# Designing a minibinder against a FRIGIDA-like protein

The target is a FRIGIDA-like protein from Trifolieae, possibly a single domain of it.

Target sequence: MYLFYFLNGLINCEMFNFVKHLINRKQIVAAVRFSCAYNLDDKDHLVDMLREHVQNVKLICESSCKKTNSIEIKDKARDQEIASLGTVLQCISDNNLESTGQLHKEIDYRILELKAHKGN

Starting minibinder: MIDLSKLTYEELVTLLKEGVEEVKEGKGDVYKIKNYIIHILIHQYIAAKKEGDEEKIEKAFDLAEEVFN

Computed backbone of the complex, before any changes:
Amino acid sequence: MYLFYFLNGLINCEMFNFVKHLINRKQIVAAVRFSCAYNLDDKDHLVDMLREHVQNVKLICESSCKKTNSIEIKDKARDQEIASLGTVLQCISDNNLESTGQLHKEIDYRILELKAHKGN
Amino acid sequence: MIDLSKLTYEELVTLLKEGVEEVKEGKGDVYKIKNYIIHILIHQYIAAKKEGDEEKIEKAFDLAEEVFN
Repeated sequence: MYLFYFLNGLINCEMFNFVKHLINRKQIVAAVRFSCAYNLDDKDHLVDMLREHVQNVKLICESSCKKTNSIEIKDKARDQEIASLGTVLQCISDNNLESTGQLHKEIDYRILELKAHKGN
Repeated sequence: MIDLSKLTYEELVTLLKEGVEEVKEGKGDVYKIKNYIIHILIHQYIAAKKEGDEEKIEKAFDLAEEVFN
């Protein structure tokens, strides 16, 4: 039991380290998926991480759009955000992370907003 | 439902190869394949850390980015 418990503790430490590195590399969706697979965190905290990530990708897109008048460059930034939001939606669905669906609805609205702005 | 955390690296690689063949045949479940990859990456990361092989460590993070982001 002691040796087994020690070895399990070491494995859990390496899993937390891997997830921490993913977060530091801004690979948030991967970090959430690994946390779900190994039960490393509670669902409410994982949803909060995804919400922060959604806000960050929005800020990146808005910053990119402000730096140019080129419709082509703006639309590439919008497509990149839409793709990122899609990976968040899939992650929420695959891991059953929400009971209320609040973040899902916020993402759906943002995707519609981005599509409405394309070509402008 | 198989507990993937109890499988060996070789068993996970076998399941991944079988899952990829199912996807090529139009029968596959991409979610199952992503779960196999999650567990394979942890095995690779732990092994690379034990060896001190920083190139393999970086490849594990790069693959995680490619597959999940």

All structures and binding effects here are computed predictions, not laboratory measurements.

## The binder's second helix

Q: What do the binder swaps I38T/I42L do?

A: The pair is computed to be unfavorable, so the start remains the parent sequence, on which the next round builds. Neither design can be placed reliably on the target, leaving no contacts to explain the difference.

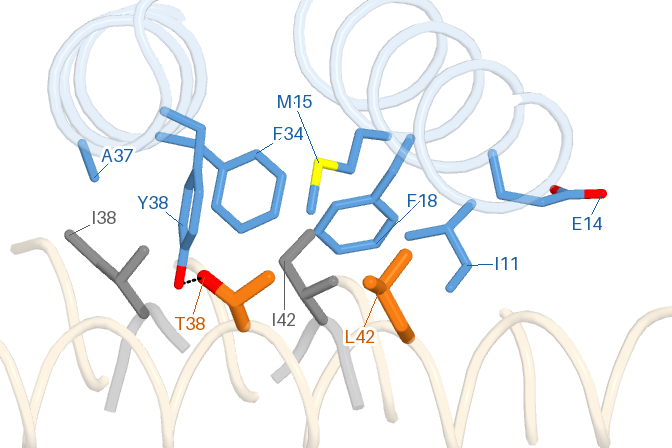
I38T/I42L near the target's Met15, Phe34 and Tyr38, with old side chains gray, new ones orange and target residues blue. In every panel, a dashed line is a polar contact in that particular model; the text goes by what most predictions agree on, which may be fewer bonds.

Q: What about Y31K/I42A?

A: This round is computed to be favorable and becomes the parent sequence. A credible binding arrangement emerges: Lys31 rests against the target's Asp94 and hydrogen-bonds to its backbone, while Ala42 nestles against the target's Met15 and Tyr38. A smaller residue at 42 may let the helix approach more closely, though either swap could be responsible.

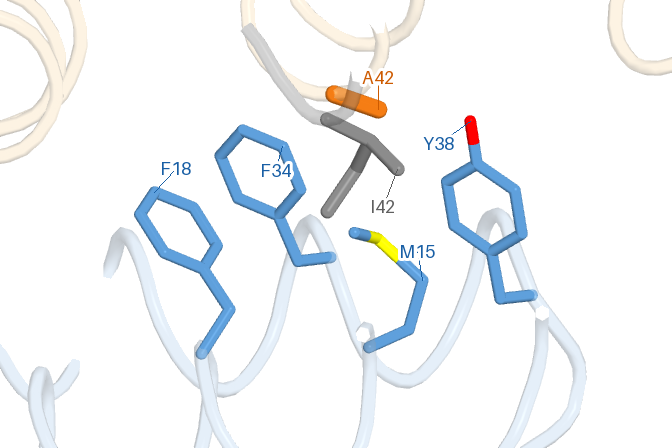
I42A with the target's Met15, Phe18, Phe34 and Tyr38.

## The third helix, the tail and their neighbors

Q: How does E58P/N69H fare?

A: It is computed to be strongly unfavorable, and the placement becomes uncertain. Glu58 had formed a salt bridge with the target's Arg25, and Asn69 hydrogen-bonded to the backbone of the target's Val29 and Ala30. Proline removes the charge and may also distort the helix.

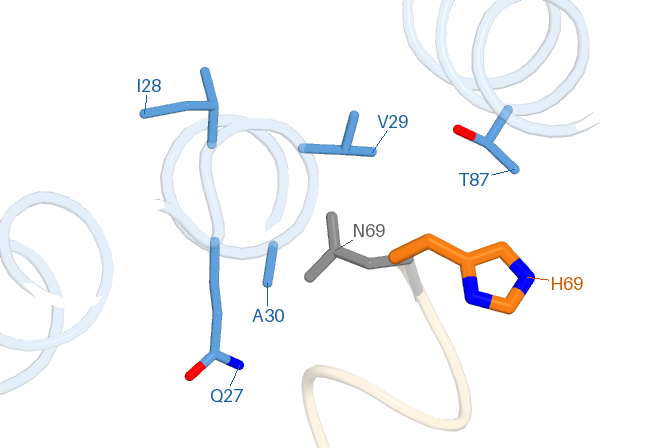
N69H with the target's Gln27, Val29 and Ala30.

Q: What happens with K49Y/A64W?

A: The computed effect is strongly unfavorable, with no dependable docking. Lys49 had paired with the target's Glu14, while Ala64 grazed the target's Leu22, Gln27, Ala30 and Phe34. Tyrosine cannot keep the salt bridge, and tryptophan plausibly overfills the space at 64.

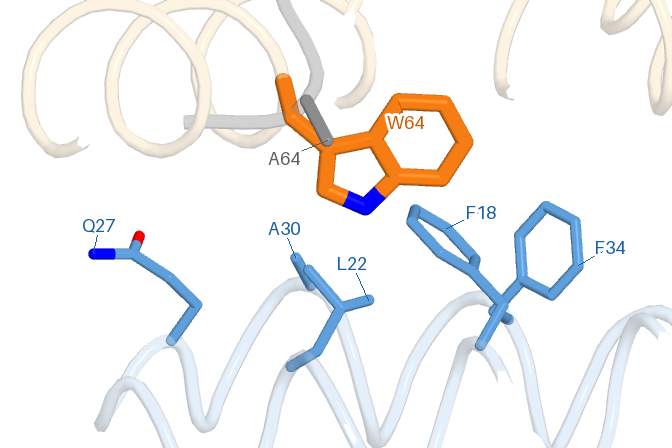
A64W with the target's Leu22, Gln27, Ala30 and Phe34.

Q: And I38T/F61W?

A: Together they are computed to be highly unfavorable, and the binding mode is no longer clear. Ile38 had leaned on the target's Phe34. Phe61 had lain against the target's Phe18, His21, Leu22 and Arg25, with a backbone hydrogen bond to Gln27. Threonine offers less nonpolar surface, and tryptophan may not fit a site that suits phenylalanine.

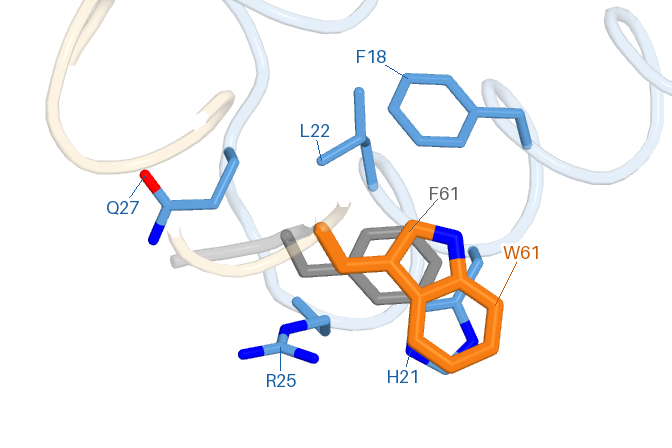
F61W with the target's Phe18, His21, Leu22 and Arg25.

Q: What follows from H39M/I46S?

A: A strongly unfavorable change is computed, again without a trustworthy placement. His39 had sat against the target's Tyr38, and Ile46 against its Met15. Giving up a ring at one site and a hydrophobic side chain at the other could loosen the second helix's hold.

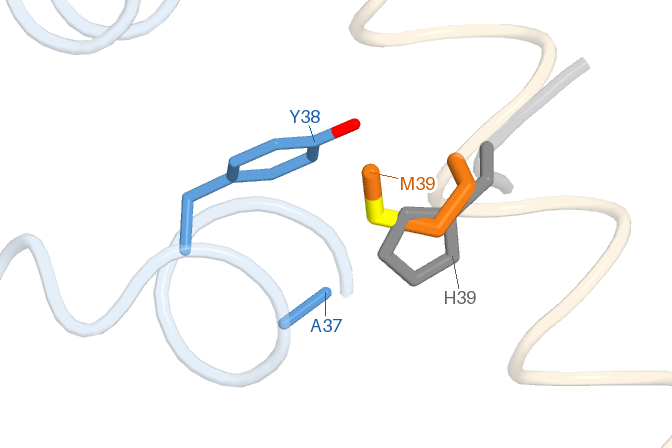
H39M, laid onto the earlier design's pose, with the target's Ala37 and Tyr38.

Q: How does K34L/A60V compare?

A: It is computed to be strongly favorable and is carried forward. Lys34 had put a positive charge beside the target's Arg33, whereas neutral Leu34 just brushes that arginine and the target's Asp94. Val60 settles against the target's Phe18, which Ala60 scarcely reached. Less repulsion and fuller hydrophobic contact probably both help, but their shares are unknown.

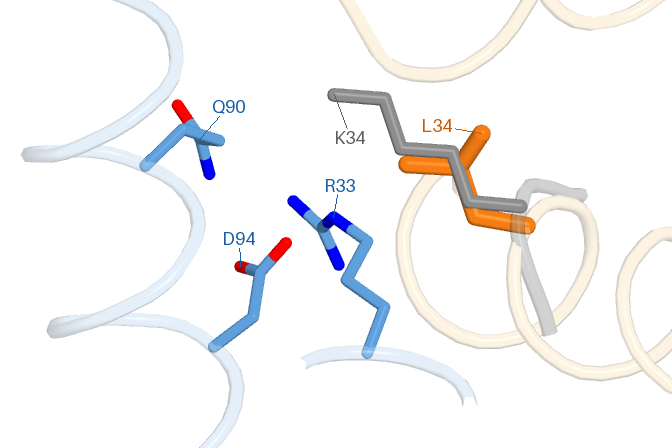
K34L with the target's Arg33, Gln90 and Asp94.

Q: What comes of Q44M/N69S?

A: These swaps are computed to be favorable and join the parent sequence. Position 44 makes no lasting target contact with either residue. Asn69 by now only skimmed the target's Gln27 to Ala30 and Thr87, and Ser69 keeps just a faint touch on Thr87. The contacts do not explain the gain.

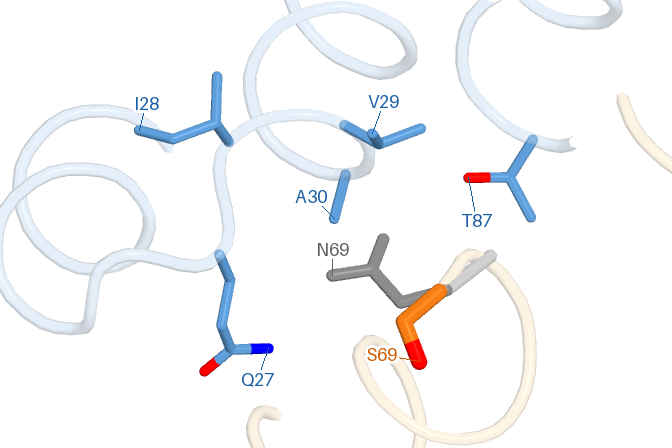
N69S with the target's Gln27, Val29, Ala30 and Thr87.

## Around the target's Phe18, Phe34 and Tyr38

Q: What is the effect of L41R/F68N?

A: It is computed to be very unfavorable. Leu41 had lain against the target's Phe34; Arg41 instead meets the target's Phe18 and hydrogen-bonds to Gln27. Phe68 had covered the target's Ala30, Arg33 and Phe34, but Asn68 makes only glancing contacts. The binder shifts, with Ile38 leaving the target's Arg33 and Ala37 for Phe18. A new hydrogen bond apparently cannot repay the lost hydrophobic fit.

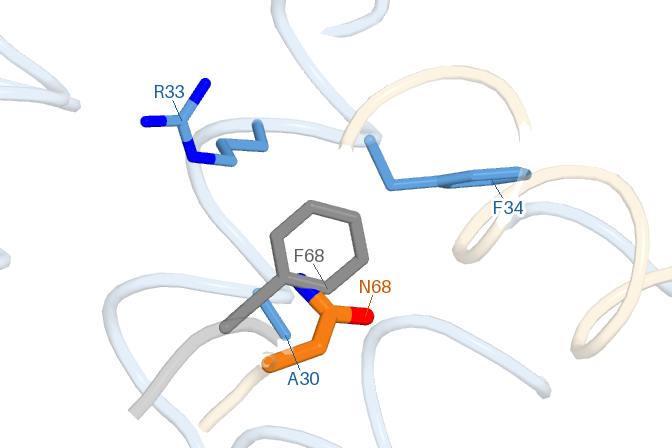
F68N with the target's Ala30, Arg33 and Phe34.

Q: Where does L41H/E65N lead?

A: The computed result is unfavorable. His41 still meets the target's Phe34, and Asn65, like Glu65, meets its Gln27. However, the binder's Ile38 loses the target's Arg33 and Ala37, suggesting that the swaps disturb how the second helix sits.

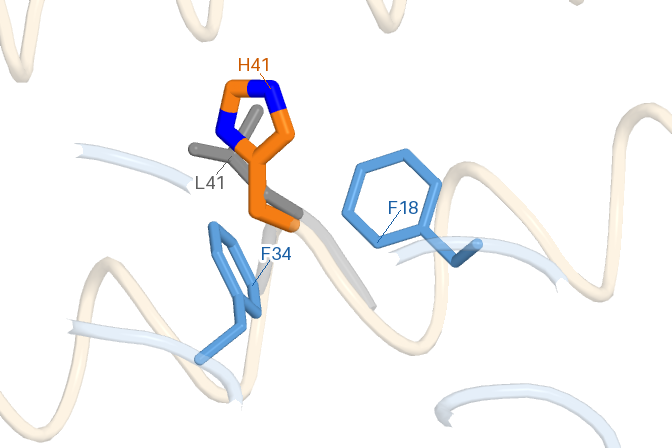
L41H with the target's Phe18 and Phe34.

Q: What about I38V/A64T?

A: This pair is computed to be roughly neutral, so the parent sequence stays. Val38 retains the target's Phe34 but gives up Arg33 and Ala37. Thr64 grazes the target's Leu22, Gln27 and Ala30 as alanine did, and now Phe18 and Phe34 too. These modest size changes may each be tolerated, or may offset each other.

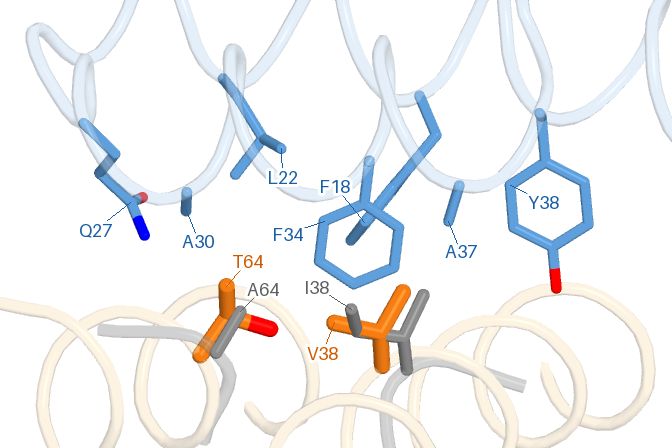
I38V/A64T with the target's Leu22, Ala30, Phe34 and Ala37.

Q: How does A42S/K49E turn out?

A: Essentially no change is computed, and the pair is not kept. Ser42 preserves alanine's contacts with the target's Met15 and Tyr38 and adds a hydrogen bond to Tyr38, while the binder's Ile46 gains Met15. Glu49 loses lysine's salt bridge to the target's Glu14. The gains may balance that loss, or the bridge may matter little.

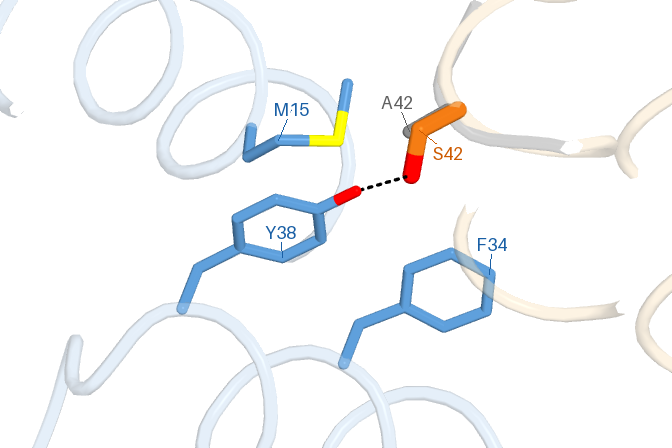
A42S with the target's Met15, Phe34 and Tyr38.

Q: What does L41A/A42V do?

A: It is computed to be strongly unfavorable. Ala41 still touches the target's Phe34, with much less side chain than leucine offered. Val42 keeps the target's Tyr38 but trades Met15 for Phe34, and the binder's Ile38 gains Tyr38. The surface seems to prefer bulk at 41 and a small residue at 42.

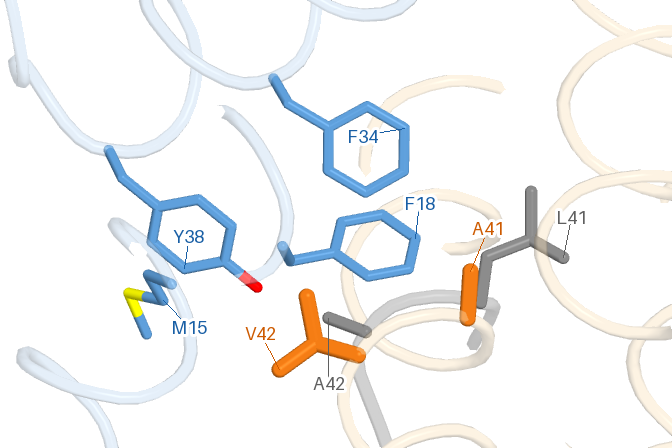
L41A/A42V with the target's Met15, Phe18, Phe34 and Tyr38.

Q: And I38V/A64I?

A: This combination is computed to be unfavorable. Val38 again keeps only the target's Phe34. Ile64 presses against the target's Phe18, Leu22 and Phe34, replacing alanine's light touches, and the binder's Ile46 moves from the target's Glu14 to Met15. Only position 64 differs from the neutral I38V/A64T, so isoleucine suits it less than threonine here, probably through crowding.

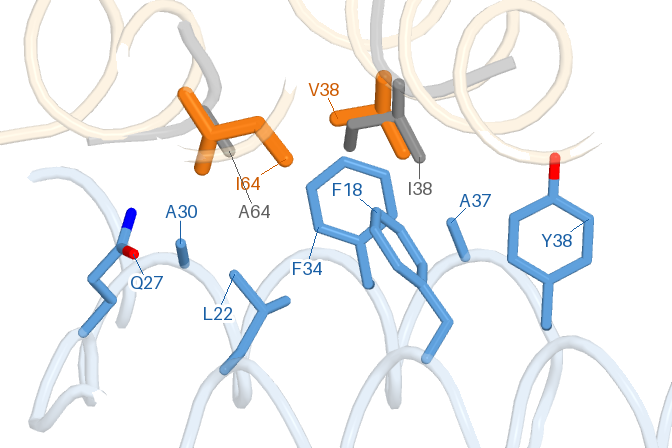
I38V/A64I with the target's Phe18, Leu22, Phe34 and Ala37.

Q: What happens with Y45A/E65S?

A: The swaps are computed to be highly unfavorable, and the binder's position becomes unreliable. Tyr45 had rested on the target's Phe18, and Glu65 on its Gln27. Shortening both likely strips away useful contact surface, including an aromatic partner for Phe18.

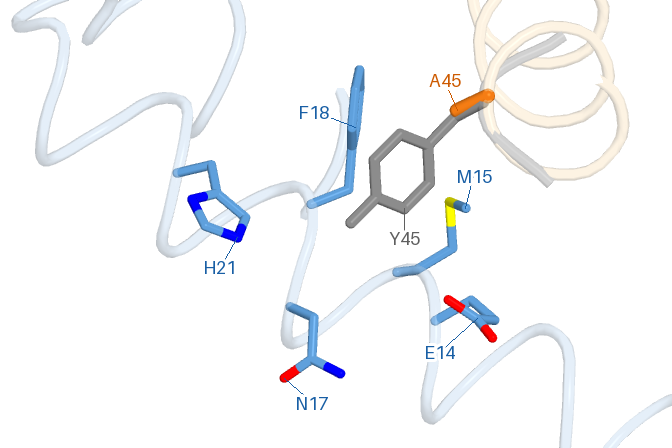
Y45A with the target's Glu14, Phe18 and His21.

Q: How does H39R/L41W fare?

A: The computed outcome is strongly unfavorable. His39 had both lain against the target's Tyr38 and hydrogen-bonded to it, whereas Arg39 only brushes Tyr38 and Ala37. Trp41 keeps leucine's contact with the target's Phe34, but the binder's Phe68 loses it, perhaps displaced by the larger ring.

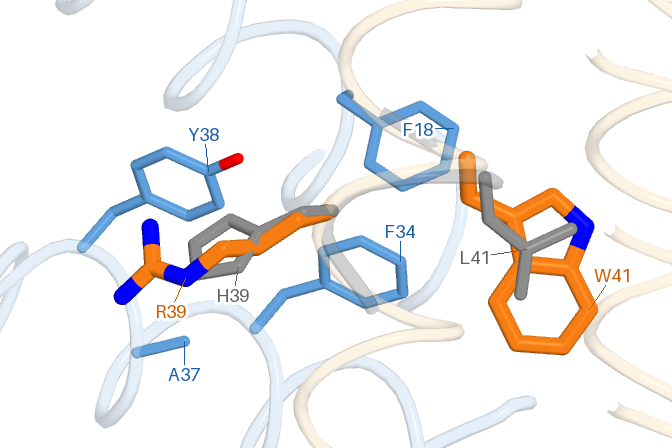
H39R/L41W with the target's Phe18, Phe34, Ala37 and Tyr38.

## The whole interface

The best design carries Y31K/K34L/I42A/Q44M/A60V/N69S. It is computed to be far more favorable than the start, and its interface is predicted with confidence.

Final sequence: MIDLSKLTYEELVTLLKEGVEEVKEGKGDVKKILNYIIHILAHMYIAAKKEGDEEKIEKVFDLAEEVFS

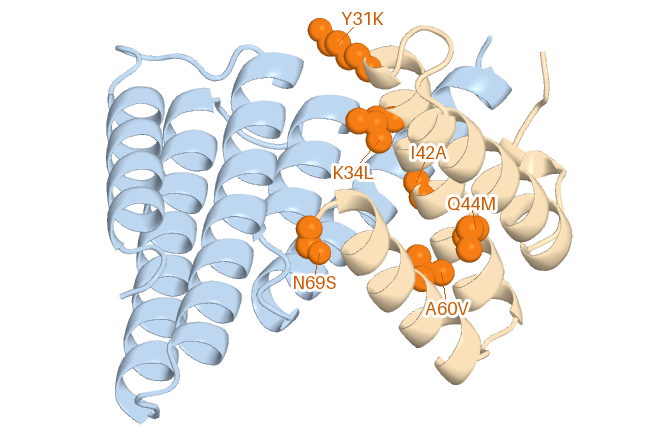
The final complex, with the target pale blue, the binder pale orange and side chains that differ from the start as orange spheres.

What does this target want? Because the swaps came in pairs, preferences at single positions are mostly inferred. The predictions favor a closely fitted hydrophobic face on the binder's second and third helices. The binder's Ile38, Leu41 and Phe68 cover the target's Phe34, its Tyr45, Val60 and Phe61 meet the target's Phe18, and its His39 and Ala42 engage the target's Tyr38.

At the rim, the favored design sets Lys31 against the target's Asp94, Glu65 against Gln27, and Glu58 and Asp62 in salt bridges with Arg25. Its Ile46 and Lys49 meet the target's Glu14, though that salt bridge may be dispensable.

The predictions also favor small side chains at binder positions 42 (alanine or serine) and 64 (alanine or threonine), and a neutral one at 34, beside the target's Arg33. They argue against bulk at 42 or 64, proline at 58, threonine at 38, and replacing Leu41 or the ring-bearing residues at 39, 45, 61 and 68.